How does a binder get a grip on a surface where grease and charge sit side by side? That was the problem posed by this largely helical site, which mixed aliphatic side chains and glycines with arginine, lysine and glutamate. It belonged to a dinitrogenase iron-molybdenum cofactor biosynthesis domain-containing protein from Nautiliaceae.

The target read: MKIAFPTNNKKTIAQHIGLSKGFLIVDTDTNEKIYLENPVMKEVQEKHIKLNGDCGEHGLGTGRVVPPMLKEAGVDAFVGREFGEGMLGNLEYVGIKTIVTDETDIDSFIKNFKI

The starting binder, a nanobody, read: QVQLVESGGGSVQAGGSLRLSCAASGQTFSILAMGWFRQAPGKEREGVAALNTFPDKTYYADSVKGRFTVSLDNAKNTVYLQMNSLKPEDTALYYCAALRGWGPGTSTRRPRYYWGQGTQVTVSA

Structure prediction before any mutation:
Amino acid sequence: MKIAFPTNNKKTIAQHIGLSKGFLIVDTDTNEKIYLENPVMKEVQEKHIKLNGDCGEHGLGTGRVVPPMLKEAGVDAFVGREFGEGMLGNLEYVGIKTIVTDETDIDSFIKNFKI
Amino acid sequence: QVQLVESGGGSVQAGGSLRLSCAASGQTFSILAMGWFRQAPGKEREGVAALNTFPDKTYYADSVKGRFTVSLDNAKNTVYLQMNSLKPEDTALYYCAALRGWGPGTSTRRPRYYWGQGTQVTVSA
């Protein structure tokens, strides 16, 4: 099972799931980890875009970009602290399960999830 | 490929109006979102107004709500920004941006961002 986490440091679950620096994908069967850069944030950096909430995010199409990218990478579930309606709907449309957690540490979440 | 060409910029006094246009050409059938961004000298580029091409939803920066209106003419592949009650603070280079995503008959695996060259808007007191 491949689980994706939004992360800014590859260790903790980012609060803003669509504007994290990237996504850590963990295969729970093999413990292999893959890191994908967030193409939205790459564009933000290249164009020096101010992160100012709704219009910046929606103007870059975060909720339309991230779910298909994760599906192409073989992600089965996406773990976050909260999901906006658009992101949630687009994840479900591509067949990615969403999991809400209060955990902040990725390794701790995986350890508890396997049990 | 998608090309974006902005037009309609210029100089206007405070309280005036301008209408910006952004014509999209090329492989436009898979455009998922279009928007307007602006950049003043010495500042970061910021979102101004955006729309999803389906469903037809619009979004605005708080600083322009009630004054600016974004719209799309699907027949012309052209997005507009109607700017009313202009203020000196609206002075900036205005960019059109488009997100091209997955579409019917394409094998592209990555979304692509396209940007226009920008059109200058100058609002004098």

Every structure and outcome here came from computation, and none from measurement. Numbering ran sequentially along each chain, with no antibody scheme. Each round was judged against the best sequence so far, the working design.

We began with L32E in CDR1, where the binder's leucine rested against target Arg64. The mutation shifted predicted binding sharply for the worse. No reliable pose emerged, so a nearby arginine was apparently not enough to make a carboxylate welcome.

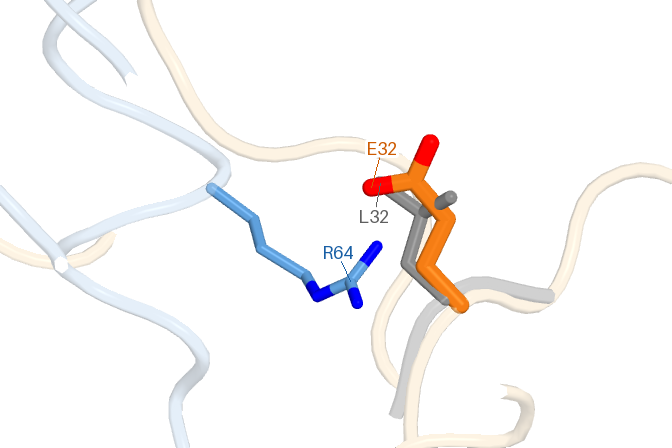
L32E overlaid on the earlier pose, with the old side chain gray, the new one orange and target Arg64 blue. In every panel, a dashed line is a polar contact in that particular model; the discussion ignores those that don't recur across predictions.

Next came Y113F in CDR3. The tyrosine lay against target Glu43 and Leu60 and hydrogen-bonded to the Leu60 backbone. The computed effect on binding was unfavorable. Phenylalanine kept both neighbors and added target Pro39 and Val40, but lost the hydrogen bond, which was probably worth more than the extra packing.

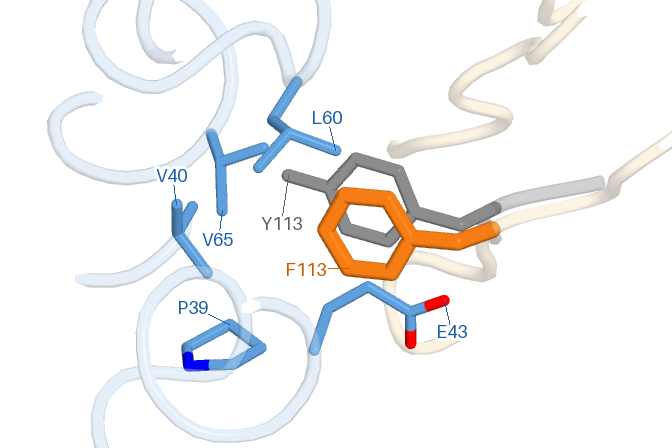
Y113F with target Pro39, Val40, Glu43 and Leu60.

W102F changed a CDR3 tryptophan that sat on target Pro68. Set against the working design, its predicted affinity came out about even. Phenylalanine still met Pro68, suggesting that a smaller ring could cover the proline. The tryptophan stayed.

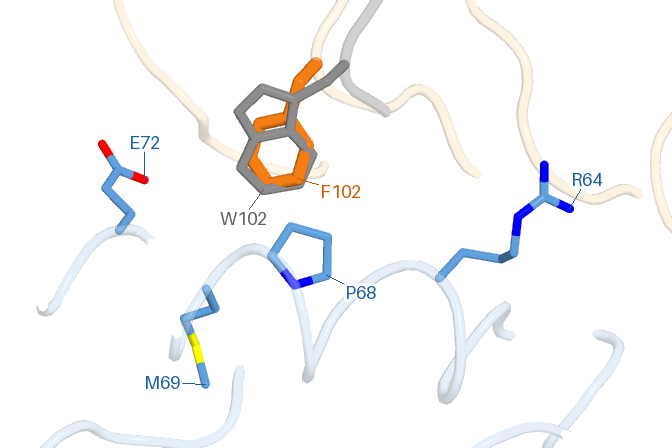
W102F with target Arg64, Pro68, Met69 and Glu72.

F54I altered a CDR2 residue whose backbone hydrogen-bonded to target Arg64. Checked in silico, it looked like a wash, and it was not kept. The bond survived, as a main-chain interaction plausibly would, although binder Phe37 lost touch with target Ile49.

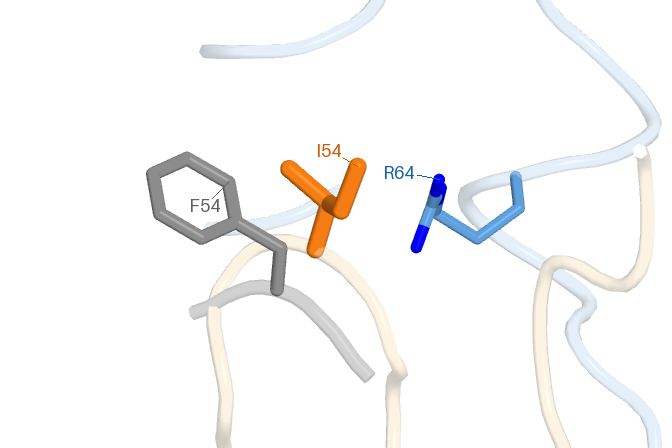
F54I beside target Arg64.

Round five paired L99P with Y113K in CDR3. Leu99 touched target Gly61 and Val65, while Tyr113 held target Glu43 and Leu60. The pair was predicted to underperform the working design badly, and the model found no trustworthy pose. Proline may have distorted the loop, or lysine may have failed to replace the ring and its hydroxyl.

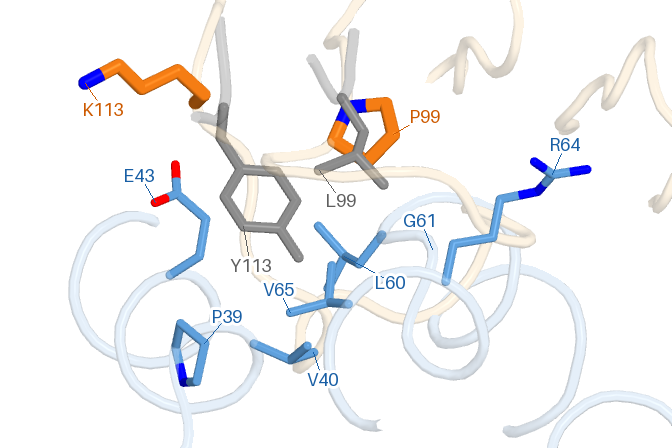
L99P and Y113K on the earlier pose, with target Glu43, Leu60, Gly61 and Val65.

L32W returned to the binder leucine beside target Arg64. Placed in the working design, it shifted predicted binding favorably, and it was carried forward. Tryptophan reached both Arg64 and Pro68 on the target, probably because its broad indole could span them. Elsewhere, binder Thr53 gained a hydrogen bond to Arg64, and binder Phe37 and Pro111 picked up target Gly56 and Pro39, respectively.

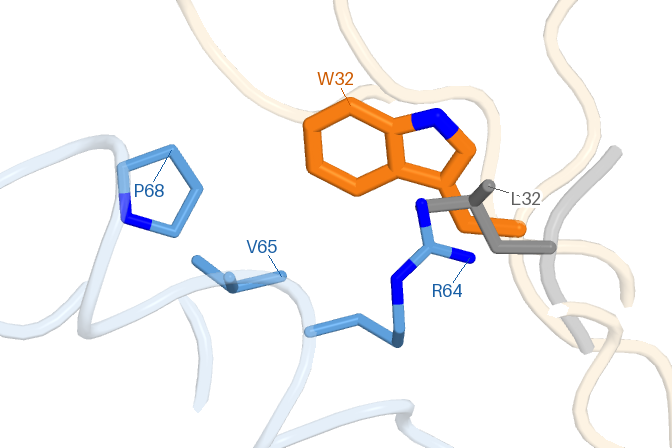
L32W with target Arg64, Val65 and Pro68.

Then came A50L with Y113R. Ala50 in CDR2 lay against target His58, and Tyr113 still engaged target Glu43 and Leu60. The modelled effect on binding was strongly unfavorable, with no dependable pose. Leucine might have crowded the histidine, or arginine might have suited the tyrosine's partly nonpolar berth poorly.

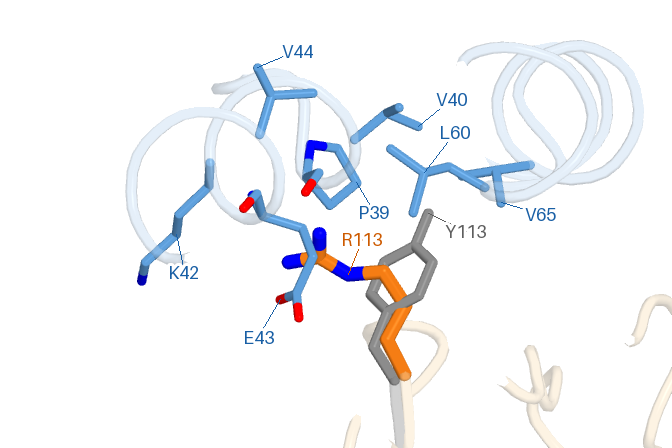
Y113R on the earlier pose, with target Pro39, Glu43 and Leu60.

Round eight combined A33T in CDR1 with N52H in CDR2. Ala33 grazed target His58, Gly59 and Gly61, and Asn52 just brushed that histidine. Predicted affinity came out far behind, and the binder could not be placed with confidence. Both side chains grew, perhaps where there was little room.

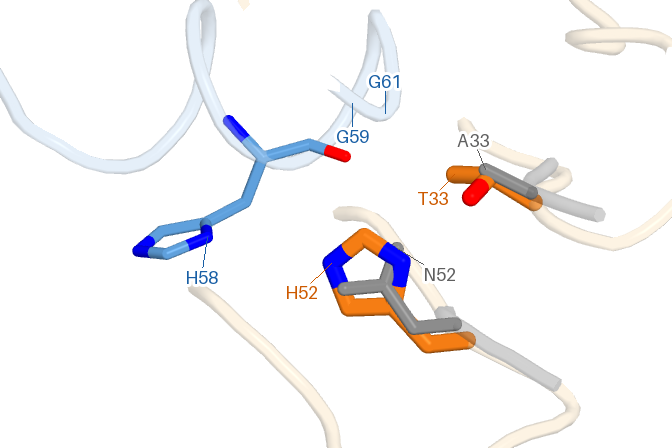
A33T and N52H on the earlier pose, with target His58, Gly59 and Gly61.

Y59T and Y113K replaced two binder tyrosines, one in CDR2 against target His58, the other against target Glu43 and Leu60. In silico, this looked like a major downgrade. The pose was uncertain, and losing either aromatic ring could have been responsible.

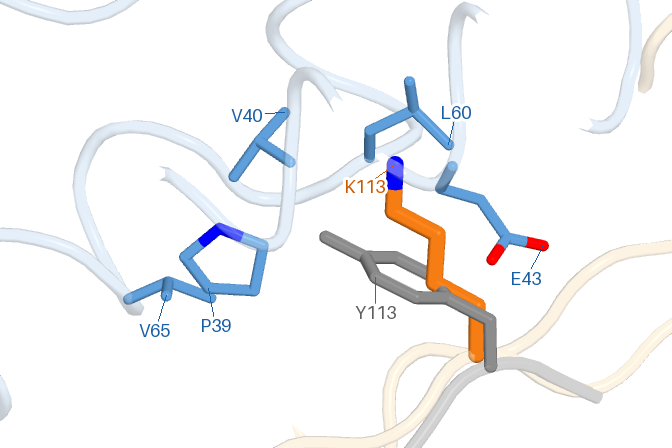
Y113K on the earlier pose, with target Val40, Glu43 and Leu60.

W32F exchanged the binder's indole, which spanned target Arg64 and Pro68, for a phenyl ring. It was predicted to fall far short of the working design and gave no convincing pose. Aromatic character alone seemed insufficient, though the contacts did not explain why the original leucine had supported a pose when phenylalanine could not.

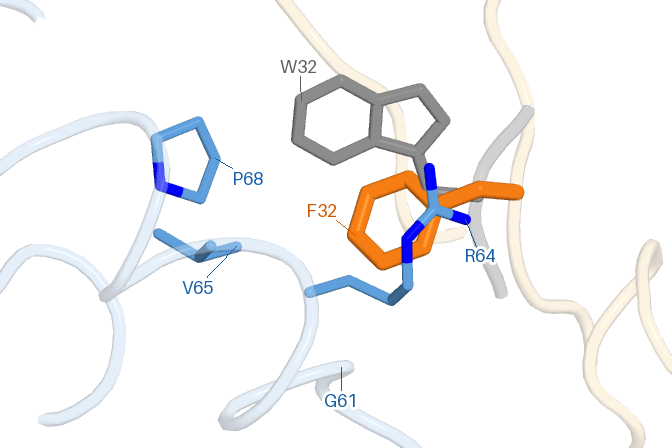
W32F on the earlier pose, with target Arg64, Val65 and Pro68.

T53I changed the CDR2 threonine that hydrogen-bonded to target Arg64. Predicted binding shifted steeply downward. Isoleucine made no lasting target contact, the pose moved, and binder Phe37 and Phe54 lost their packing against target Gly56 and Arg64, respectively. The threonine hydroxyl had probably helped hold the binder in register.

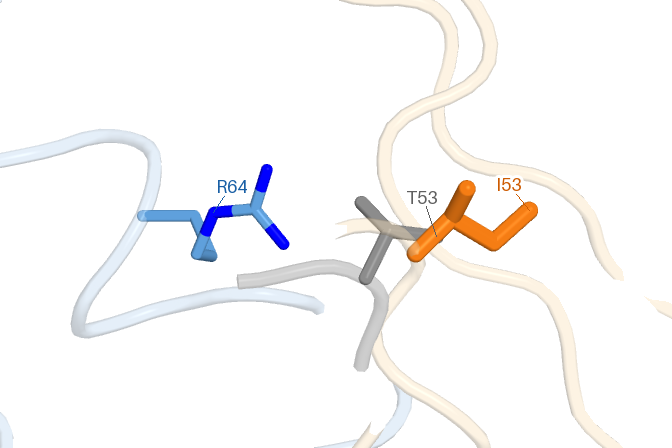
T53I beside target Arg64.

A33L came next, at the binder alanine that skimmed target His58, Gly59 and Gly61. Its computed effect on binding was heavily unfavorable, and no credible pose remained. This single mutation suggested that the alanine faced target backbone too closely to allow a larger group.

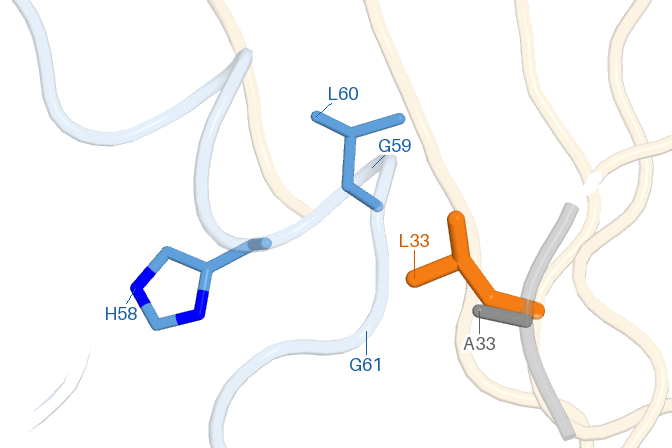
A33L on the earlier pose, with target His58, Gly59, Leu60 and Gly61.

Round thirteen joined W102Y to Y113K. Trp102 by then covered target Pro68 and Met69, while Tyr113 met target Glu43 and Leu60. Expected affinity came out far behind, without a reliable pose. Lysine at binder position 113 was the recurring suspect, but it was never tested alone.

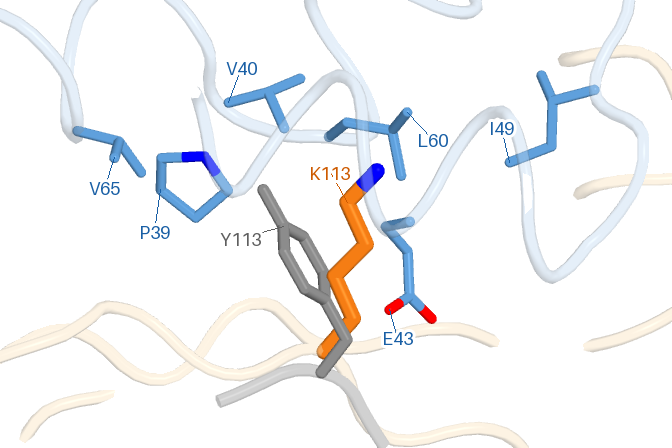
Y113K on the earlier pose, with target Glu43, Ile49 and Leu60.

W32I and A33Q changed neighbors in CDR1, the tryptophan on target Arg64 and Pro68 and the alanine near target His58, Gly59 and Gly61. Checked computationally, the pair looked like a severe downgrade, and its placement was unresolved. Lost indole packing, crowding by glutamine, or both could have accounted for it.

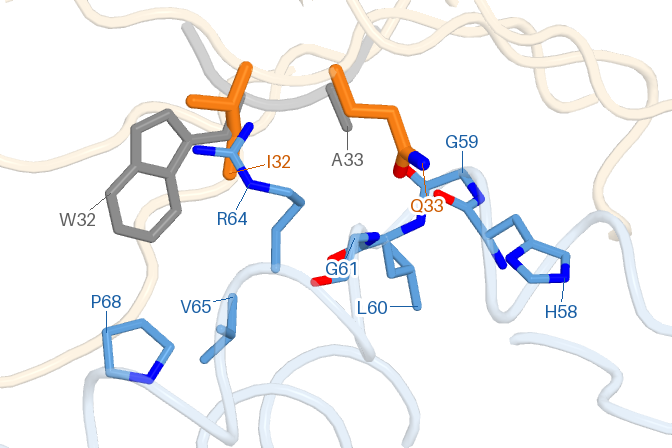
W32I and A33Q on the earlier pose, with target His58, Gly61, Arg64 and Pro68.

F54D arrived with L99V. Binder Phe54 leaned on target Arg64, and Leu99 on target Gly61 and Val65. The pair was predicted to outperform the working design by a wide margin, and both mutations were kept. Val99 now met target Leu60, as did binder Trp115, while binder Trp32 added target Val65. The shorter valine may have let the surfaces settle together. The new aspartate only grazed Arg64, so any help from its charge was probably longer-range. Neither mutation could be credited alone.

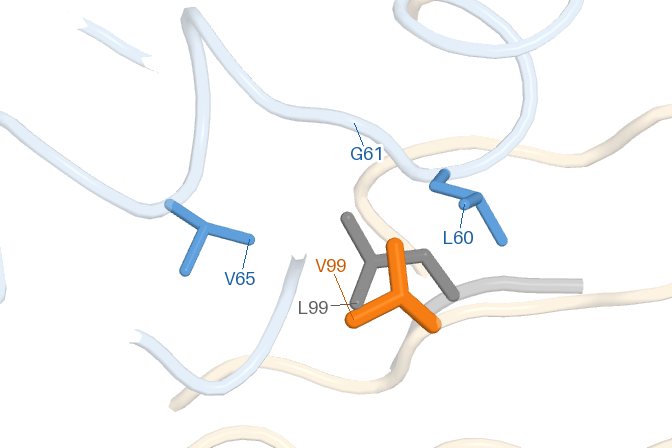
L99V with target Leu60, Gly61 and Val65.

Y59K and P111V followed. Binder Tyr59 touched target His58, and Pro111 in CDR3 touched target Pro39 and Val65. Predicted affinity came out roughly even, so the working design stood. Lysine kept His58 and formed a salt bridge with the target's own Asp54, and binder Asn52 gained a hydrogen bond to His58. Valine retained only Val65. Gains and losses may have cancelled, or the salt bridge may have barely repaid the cost of shedding water.

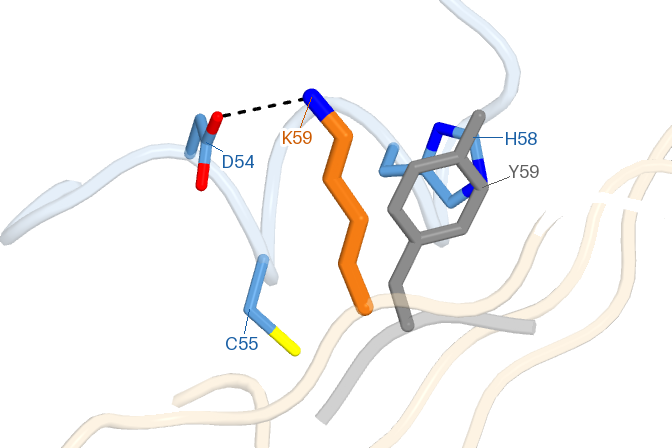
Y59K with target Asp54, Cys55 and His58.

R109D reversed the charge of a CDR3 arginine lying against target Glu72. It shifted predicted binding unfavorably. Aspartate held no persistent target contact, plausibly because it was shorter and repelled by the glutamate.

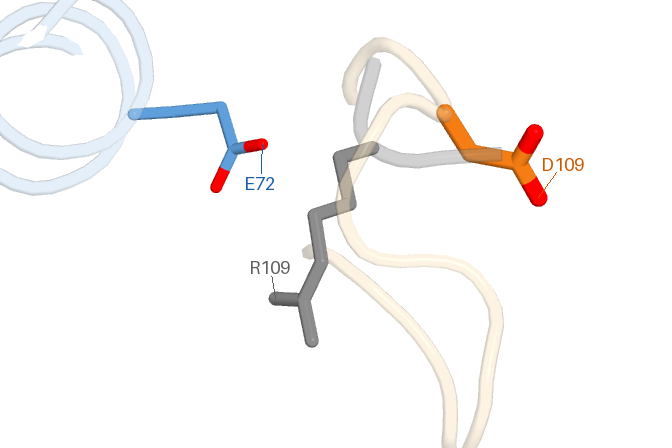
R109D beside target Glu72.

The best design overall therefore carried L32W, F54D and L99V. Its interface was confidently modelled, and its predicted binding was far better than at the start.

Its sequence read: QVQLVESGGGSVQAGGSLRLSCAASGQTFSIWAMGWFRQAPGKEREGVAALNTDPDKTYYADSVKGRFTVSLDNAKNTVYLQMNSLKPEDTALYYCAAVRGWGPGTSTRRPRYYWGQGTQVTVSA

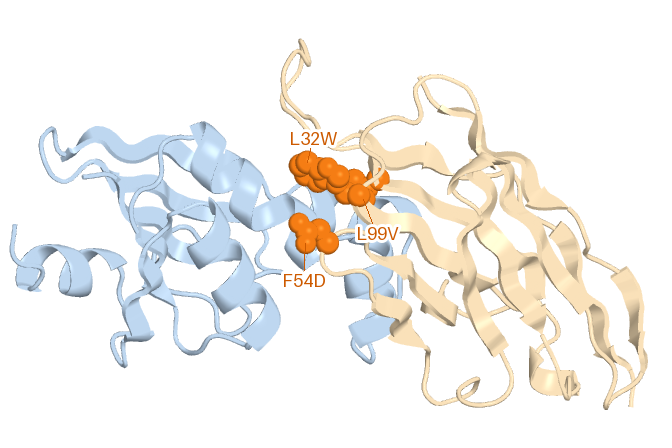
The whole final complex, with the target pale blue, the binder pale orange and the side chains changed by L32W, F54D and L99V as orange spheres.

So what did this target want? The predictions favored tryptophan at binder position 32, across target Arg64, Val65 and Pro68. They favored two hydroxyl-bearing binder residues, Thr53 bonding to target Arg64 and Tyr113 to the backbone of target Leu60. Binder position 102 accepted tryptophan or phenylalanine over target Pro68, arginine beat aspartate at 109 opposite target Glu72, and binder Asp54 and Val99 were favored as a pair. The framework, never mutated, supplied further modelled contacts: Phe37 and Trp115 against target Ile49 and Leu60, and Arg45 pairing backbones with target His48 and Lys50.

The predictions argued against extra bulk at binder position 33, glutamate or phenylalanine at 32, and giving up either hydroxyl. On this mixed surface, they favored broad nonpolar packing that left those hydrogen bonds in place.